# Binding the Prp protease with a nanobody

How can one binder satisfy both acidic groups that need polar partners and a helix face whose small side chains offer little to grip? This site on the ribosomal processing cysteine protease Prp, from a Clostridiaceae bacterium, presents both.

Target sequence: MIELIIAQDREGGRHGFVAKGHANYACREEDDIICAAVTALAAQAIGAVQDLTDVAMTYWTEPGDIGLRLTERKTESAAELEKVDLLLAALEIGCRQIELSYNTDAAKYVEVRVEESAT

Starting nanobody: EVQLVESGGGTVQPGGSLRLSCEVSGTSVSSQQTGWDRQAPGKQRELVATIGYLGKTKYADSVKGRFAISRDKDKNTVYLEMNNLKPEDTAVYYCDVLRIPAGEFSLVRSWGQGTQVTVSS

Backbone model:
């Protein structure tokens, strides 16, 4: 199962994400269409925050642990933080569509969570 | 196969300058997000400069205004110009490419063996 965790502040502003684990939808990784879909969405989120915003950020790509966080969130402008929120909302929407379409009572492949974070 | 070869490191005095090069093969630097990381002895690797697919550059606060990342599409090479170097910039510098390898469903950072930068009086 992949856990997609979106970090939000108290006001609902999204400012980071982590994707952990593996879908295990297929025995062969090259046939796992759910892993492919989530990887593409995560890669897009990282690339979009990189190219479409001025925020200071870092990202990592460890096996079963992909993520992005803002490094100077408290000093970023509201306008730039709104761009980040929008781009991470798009990530959340895409991952929830996969969750809804593929998860069953018997098999969970993707779980989307939103967690409040001070940082 | 993607291969990255870093070069241009060396020893310089404080206030000095260096230009690091990263020759990339197996992928185009113009179609990939690329960056430079550094790792000092006993410290975690840190991302110091990135350039995105659309050309947006970003820097760690510790190097902002002193370092400049660029790429040359014709040479398929990524550069890091480092100015006003300080002792705390001493590290092994790695260049990286962020990609999804063909036939895999993983987001991967590929990097080379690194080049040493030493800033000492």
């Amino acid at each position: 199962m992949i856990e997609l965790i979106i970090a939000q502040d108290r006001e609902g502003g999204r400012h980071g994400f982590v994707a952990k684990g593996h879908a295990n939808y297929a025995c062969r990784e090259e046939d796992d269409i759910i892993c492919a879909a989530v990887t593409a969405l995560a890669a897009q989120a990282i690339g979009a925050v990189q190219d479409l915003t001025d925020v200071a950020m870092t990202y990592w790509t460890e096996p079963g642990d992909i993520g992005l966080r803002l490094t100077e969130r408290k000093t970023e402008s509201a306008a730039e933080l709104e761009k980040v929120d929008l781009l991470l909302a798009a990530l959340e929407i895409g991952c929830r569509q996969i969750e809804l379409s593929y998860n069953t009572d018997a098999a969970k492949y993707v779980e989307v969570r939103v967690e409040e974070s001070a940082t | 196969e993607v291969q990255l070869v870093e070069s241009g490191g060396g020893t310089v005095q404080p206030g000095g300058s260096l230009r690091l090069s990263c020759e990339v093969s197996g992928t185009s630097v113009s179609s990939q997000q690329t960056g430079w990381d550094r790792q000092a002895p006993g410290k975690q690797r840190e991302l110091v400069a990135t350039i995105g697919y659309l050309g947006k550059t970003k820097y760690a606060d510790s190097v902002k205004g002193r370092f400049a990342i660029s790429r040359d599409k014709d040479k398929n090479t990524v550069y890091l110009e480092m100015n006003n170097l300080k002792p705390e910039d001493t590290a092994v510098y790695y260049c990286d490419v962020l990609r999804i390898p063909a036939g895999e469903f993983s987001l991967v950072r590929s990097w080379g063996q690194g080049t040493q930068v030493t800033v000492s009086s």

All structures and binding outcomes here are computed rather than measured. Numbering is sequential along each chain and follows no antibody scheme. Substitutions are always in the binder, and each design is compared with the template, the best design so far, which changes only where stated.

## CDR2 and the end of the target helix

Problem 1. Is the Tyr53His design predicted to gain or lose affinity?

Solution. Neither; predicted affinity is about the same. Both residues hydrogen-bond to target Asp51 through their backbone, which probably explains why either ring serves.

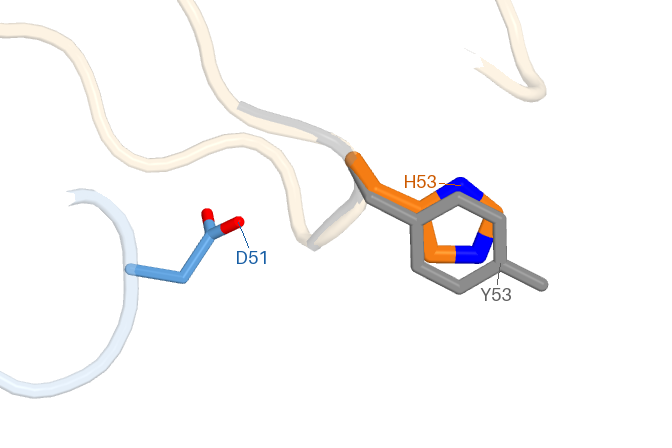
Tyr53His beside target Asp51, with the old side chain gray, the new one orange and target residues blue. Here and below, any dashes link polar atoms that lie close in one sampled model; the text follows the consensus of the predictions, so the two can differ.

Problem 2. With Thr50Lys, would the binder hold the target more firmly?

Solution. No, it is predicted to hold far less firmly. Threonine hydrogen-bonds to target Gln50 and rests against Tyr59, whereas lysine yields no reliable model of the complex. A long, charged chain may not fit here.

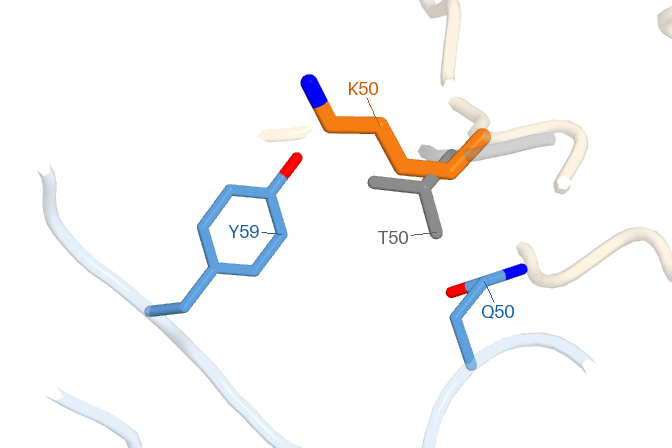
Thr50Lys with target Gln50 and Tyr59.

Problem 3. Does Gly52Arg weaken binding?

Solution. Yes, predicted binding is far weaker. Glycine only grazes target Gln50 and Asp51, and with arginine the binder cannot be placed confidently. Despite the nearby acid, there is probably no room for arginine.

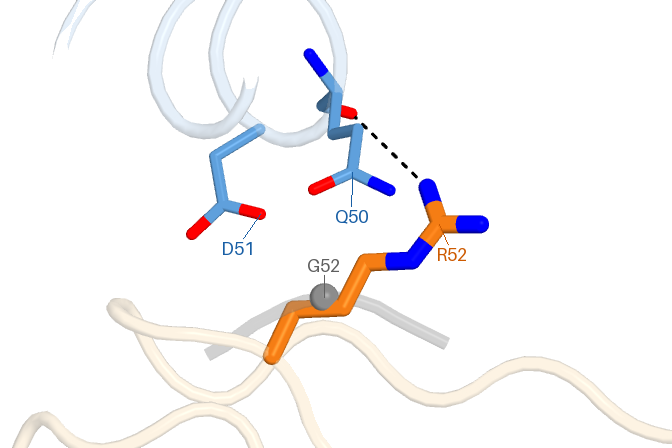
Gly52Arg with target Gln50 and Asp51.

## Target Tyr59 and the acidic stretch

Problem 4. If I introduce Gln33Leu + Phe105His, does binding go down?

Solution. No, predicted binding goes up, and this becomes the template. Binder Leu33 still touches target Gln50 and replaces a hydrogen bond to Tyr59 with packing, which suits an aromatic neighbour. Binder His105 keeps phenylalanine's contacts and adds a hydrogen bond to the backbone of target Glu30. This design alone cannot apportion the credit.

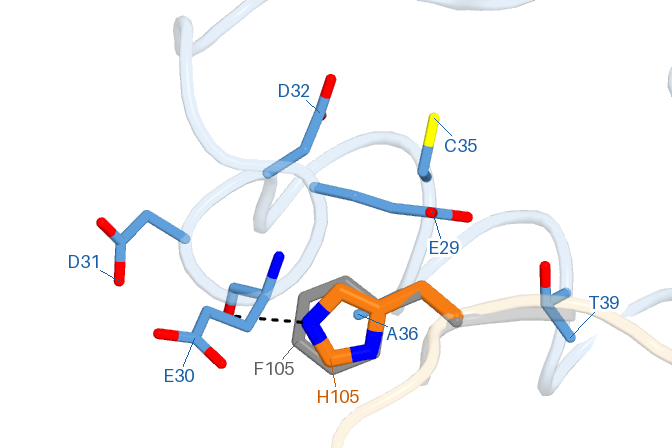
Phe105His with target Glu29 to Asp32, Cys35, Ala36 and Thr39.

Problem 5. True or false: the Leu33Phe design is predicted to bind less tightly than the template.

Solution. False; predicted binding is roughly equal. Phenylalanine adds target Ile46, Gly47 and Met57 to leucine's partners, Gln50 and Tyr59. Touching more residues need not improve a design.

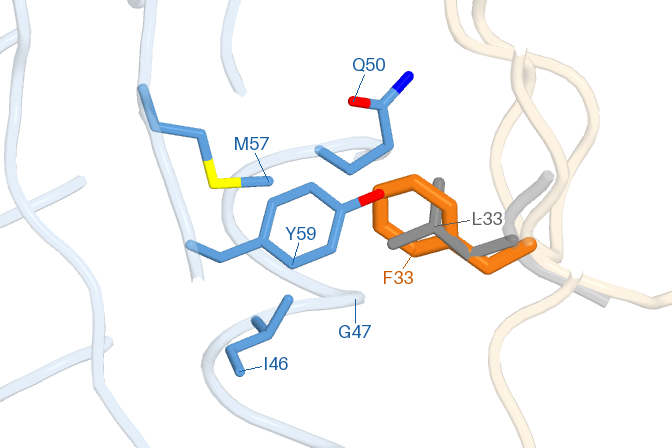
Leu33Phe with target Ile46, Gly47, Gln50, Met57 and Tyr59.

Problem 6. How does predicted affinity change with His105Tyr?

Solution. Predicted affinity holds steady. Tyrosine loses the contacts with target Glu30 but still lies against Asp32, Cys35 and Ala36, and its backbone still bonds to Thr39.

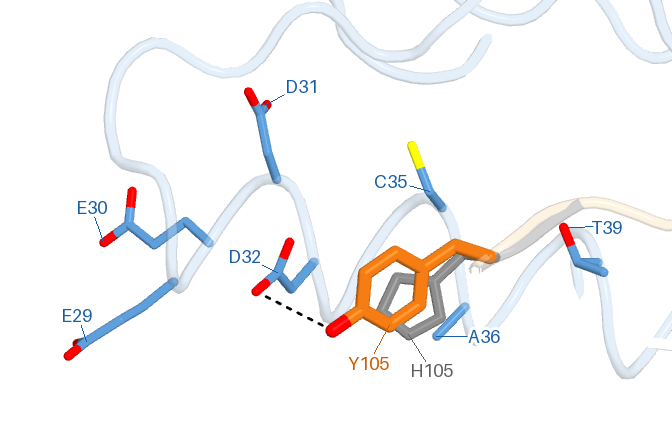
His105Tyr with target Glu29 to Asp32, Cys35, Ala36 and Thr39.

Problem 7. Does the His105Phe design gain or lose affinity?

Solution. Neither; modelled affinity is essentially unchanged, although the bond to target Glu30 goes. This design differs from the start only by Gln33Leu, so that substitution probably accounts for the gain in design 4.

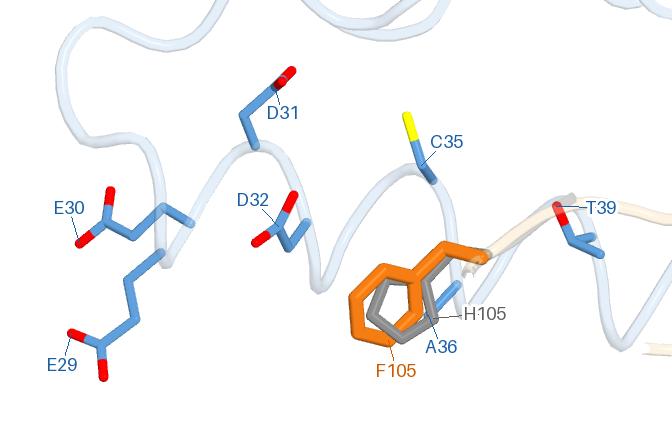
His105Phe with target Glu29 to Asp32, Cys35, Ala36 and Thr39.

## Around target Gln50 and Asp51

Problem 8. Would Gly52Ser give the binder a firmer hold?

Solution. No, the predicted hold is far weaker. Serine presses on target Gln50 and hydrogen-bonds to Asp51, but binder Tyr53, Gly55 and Lys56 lose their backbone bonds to that aspartate. Even a small side chain seems to disturb the loop cradling it.

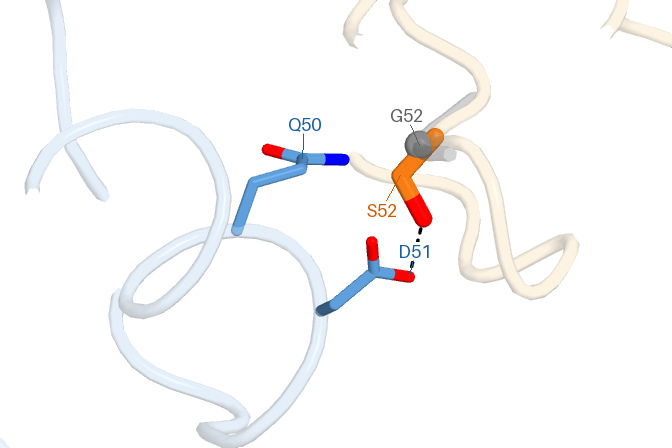
Gly52Ser with target Gln50 and Asp51.

Problem 9. Does Leu33Tyr + Tyr53Asn + Leu54Tyr + Leu98Ile weaken binding?

Solution. Yes, predicted binding falls steeply. Binder Tyr33 loses leucine's packing on target Tyr59, Asn53 loses touch with target Gly47, and binder Gly55 and Lys56 no longer bond to target Asp51. Binder positions 54 and 98 keep their partners, but no single substitution can be blamed.

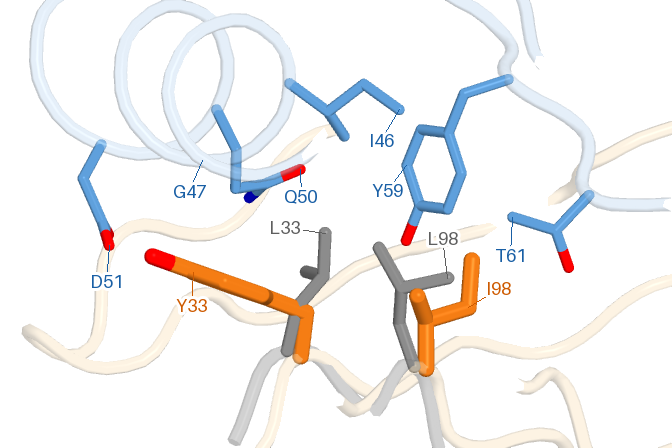
Leu33Tyr + Leu98Ile with target Ile46, Gly47, Gln50, Asp51, Tyr59 and Thr61.

Problem 10. If I introduce Leu33Gln + Gly52Ser + Lys58Arg + His105Ile, does binding go down?

Solution. Yes, predicted binding drops. Arginine preserves lysine's hydrogen bonds to the target backbone, but binder Gln33 trades packing for hydrogen bonds and Ile105 loses target Glu30 and Asp32. Binder Ser52 again bonds to target Asp51 while neighbouring backbone bonds disappear, making it a plausible contributor.

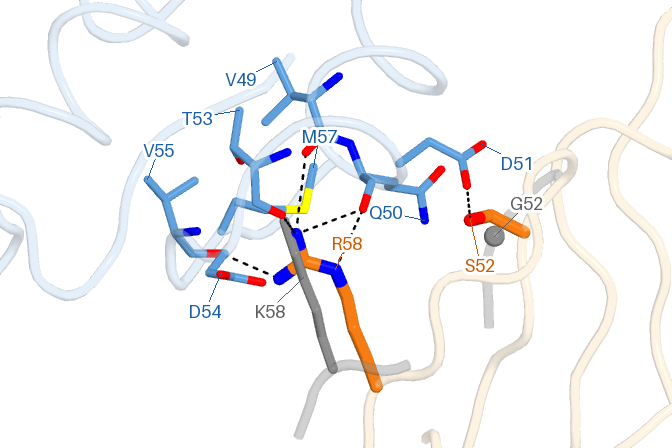
Gly52Ser + Lys58Arg with target Val49 to Asp51 and Thr53 to Val55.

Problem 11. True or false: Thr57Ser is expected to loosen binding.

Solution. False; predicted binding is about equal. Threonine only brushes target Gln50 and serine makes no lasting contact, so the missing methyl group probably contributes little.

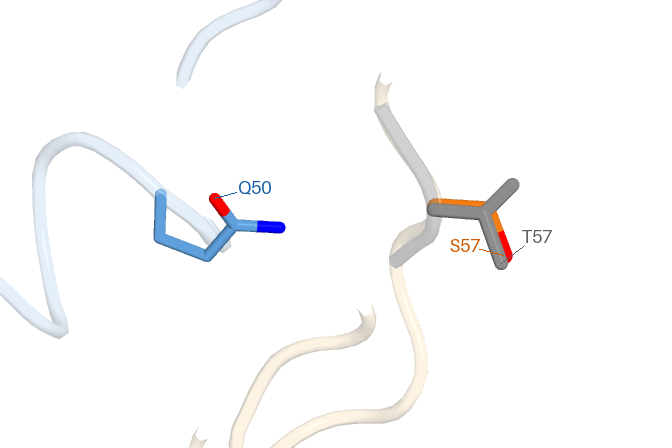
Thr57Ser with target Gln50.

## Along the target helix

Problem 12. What happens to predicted affinity with Asp96Met + Ile100Phe?

Solution. Predicted affinity falls. Binder position 96 remains at the fringe of target Tyr59, while Phe100 reaches target Ala40 as well as Thr39. However, binder Leu107 loses target Ile66, and binder Arg109 loses its backbone bond to target Thr61. Either substitution may shift CDR3.

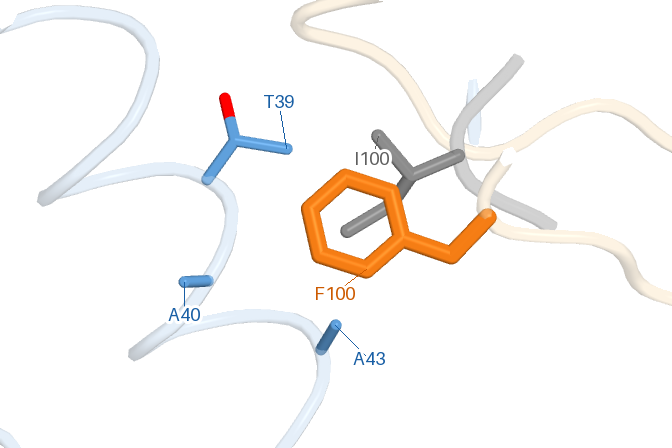
Ile100Phe with target Thr39, Ala40 and Ala43.

Problem 13. Does the Ser106Arg design gain or lose affinity?

Solution. Neither; computed affinity stays level. Both residues merely skim target Glu29 and Thr39, and the new positive charge forms no salt bridge with the glutamate.

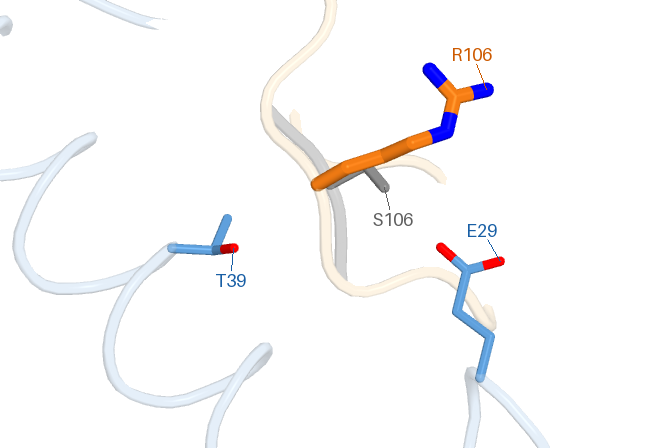
Ser106Arg with target Glu29 and Thr39.

Problem 14. With Gly52Glu + Ser106Thr, would the binder hold on more firmly?

Solution. No, far less firmly in the prediction. Both original residues touch the target only lightly, yet no dependable complex emerges. Glutamate is the likelier cause, since it brings bulk and negative charge next to target Asp51, while binder position 106 tolerates even arginine.

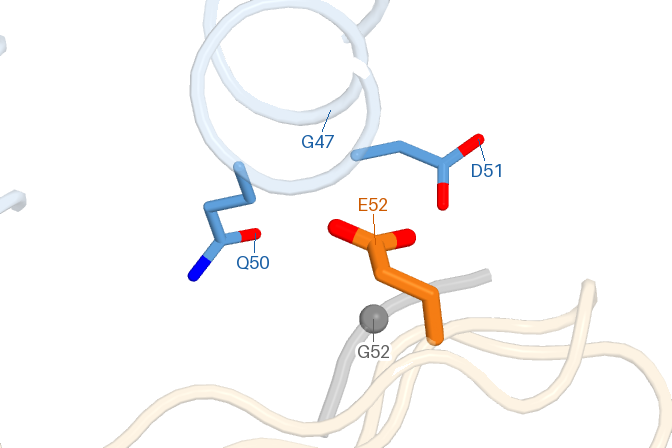
Gly52Glu with target Gly47, Gln50 and Asp51.

Problem 15. Does Gln32Phe weaken binding?

Solution. No, it strengthens predicted binding and joins the template. Glutamine has no stable partner, whereas phenylalanine settles against target Ala43. Alanine's small side chain probably leaves a shallow nonpolar patch that a flat ring can cover.

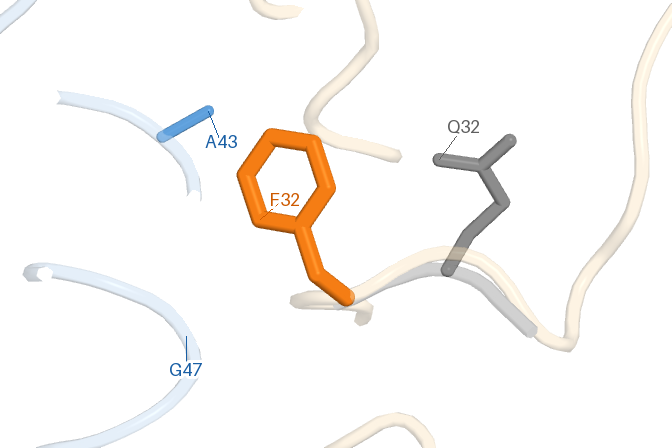
Gln32Phe with target Ala43 and Gly47, the old binder laid onto the new pose.

Problem 16. If I introduce Ser30Leu + Thr34Ser + Leu98Asn + Pro101Arg, does binding go down?

Solution. No, predicted binding goes up, and all four enter the template. Binder Asn98 keeps leucine's packing on target Tyr59 and adds a hydrogen bond to it. The other three have no steady target contact before or after, but may adjust the loops: binder Phe32 now reaches target Ile46, and binder Ile100 reaches target Ala43. The credit belongs to the set.

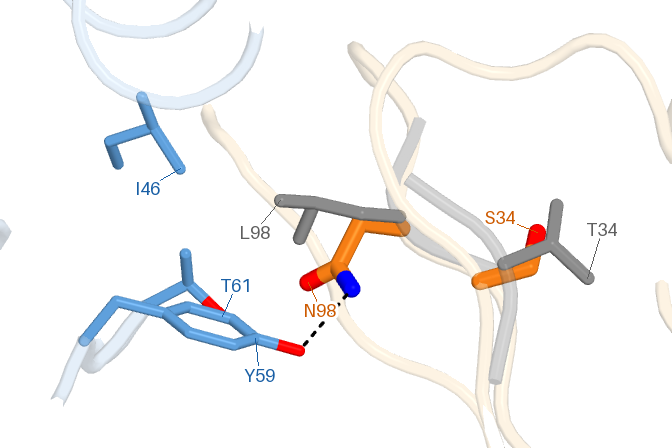
Thr34Ser + Leu98Asn with target Ile46, Tyr59 and Thr61.

Problem 17. True or false: the Phe32Ile + Gly52Ala design is predicted to bind less tightly than the template.

Solution. True, predicted binding is weaker. Isoleucine keeps target Ala43 and Ile46 but misses Gly47. Alanine presses against target Gln50 and Asp51, while binder Lys56 loses its backbone bond to Gln50. Reduced coverage, crowding or both could be responsible.

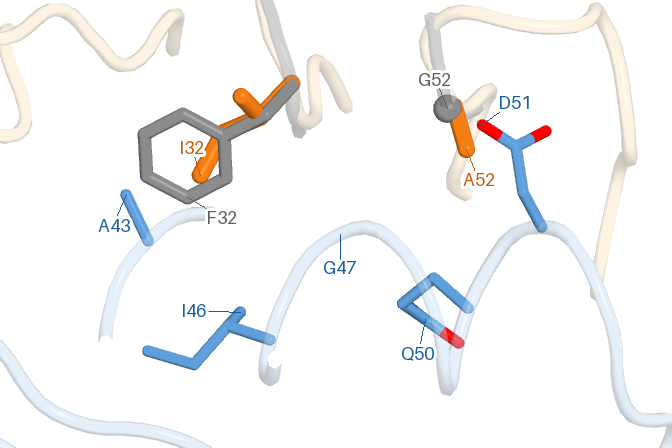
Phe32Ile + Gly52Ala with target Ala43, Ile46, Gly47, Gln50 and Asp51.

Problem 18. How does predicted affinity respond to Gly52Phe + Leu54Ile?

Solution. Predicted affinity falls sharply. Both original residues sit by target Asp51, and the new model is too uncertain to show contacts. Crowding at binder position 52 would fit the earlier designs, though isoleucine's effect is not isolated.

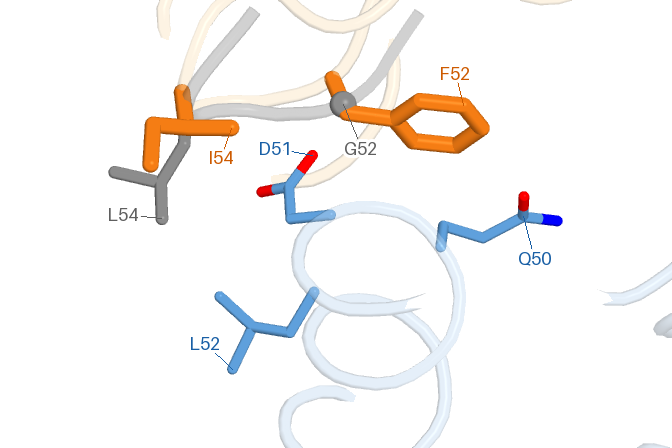
Gly52Phe + Leu54Ile with target Gln50, Asp51 and Leu52.

Problem 19. Does the Ser106Val + Leu107Gln design gain or lose affinity?

Solution. It loses predicted affinity. Binder Leu107 nestles among target Thr39, Ala42, Ala43, Thr61 and Ile66, whereas glutamine only grazes Thr61. Valine finds no partner, and binder Asn98 and Ile100 lose some packing. A polar amide probably suits this largely nonpolar patch poorly.

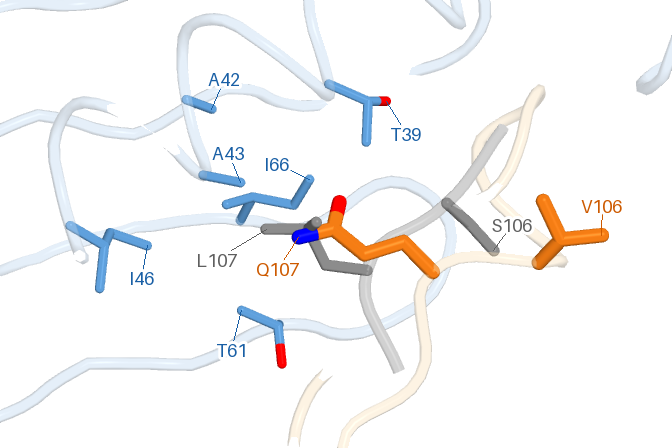
Ser106Val + Leu107Gln with target Thr39, Ala42, Ala43, Ile46, Thr61 and Ile66.

## The whole interface

Design 16 is the best overall, with a confidently modelled interface and far better predicted binding than the start. It carries Ser30Leu + Gln32Phe + Gln33Leu + Thr34Ser + Leu98Asn + Pro101Arg + Phe105His.

Final sequence: EVQLVESGGGTVQPGGSLRLSCEVSGTSVLSFLSGWDRQAPGKQRELVATIGYLGKTKYADSVKGRFAISRDKDKNTVYLEMNNLKPEDTAVYYCDVNRIRAGEHSLVRSWGQGTQVTVSS

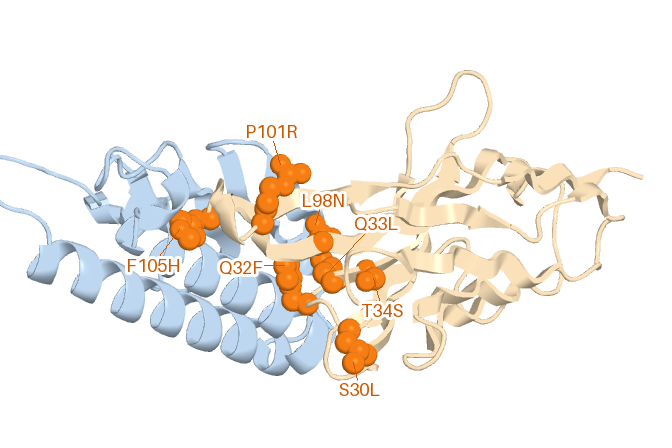
The final complex, target pale blue and binder pale orange, with side chains that differ from the start as orange spheres.

The predictions favor nonpolar cover for the target helix and adjacent strands: phenylalanine at binder position 32, leucine or phenylalanine at 33, and the aliphatic Ile100 and Leu107. Binder position 105 accepts histidine, phenylalanine or tyrosine. Binder Asn98 offers target Tyr59 both packing and a hydrogen bond, although its benefit is seen only in combination.

At the helix end, they favor an undisturbed CDR2, with the backbone of binder residues 53 to 56 around target Asp51. Binder Thr50 bonds to target Gln50, binder Lys56 pairs with target Asp54, and binder Lys58 bonds to the target backbone.

Above all, they favor keeping glycine at binder position 52 and avoiding lysine at 50. Less certainly, they argue against a bulky ring at 100 or a polar side chain at 107.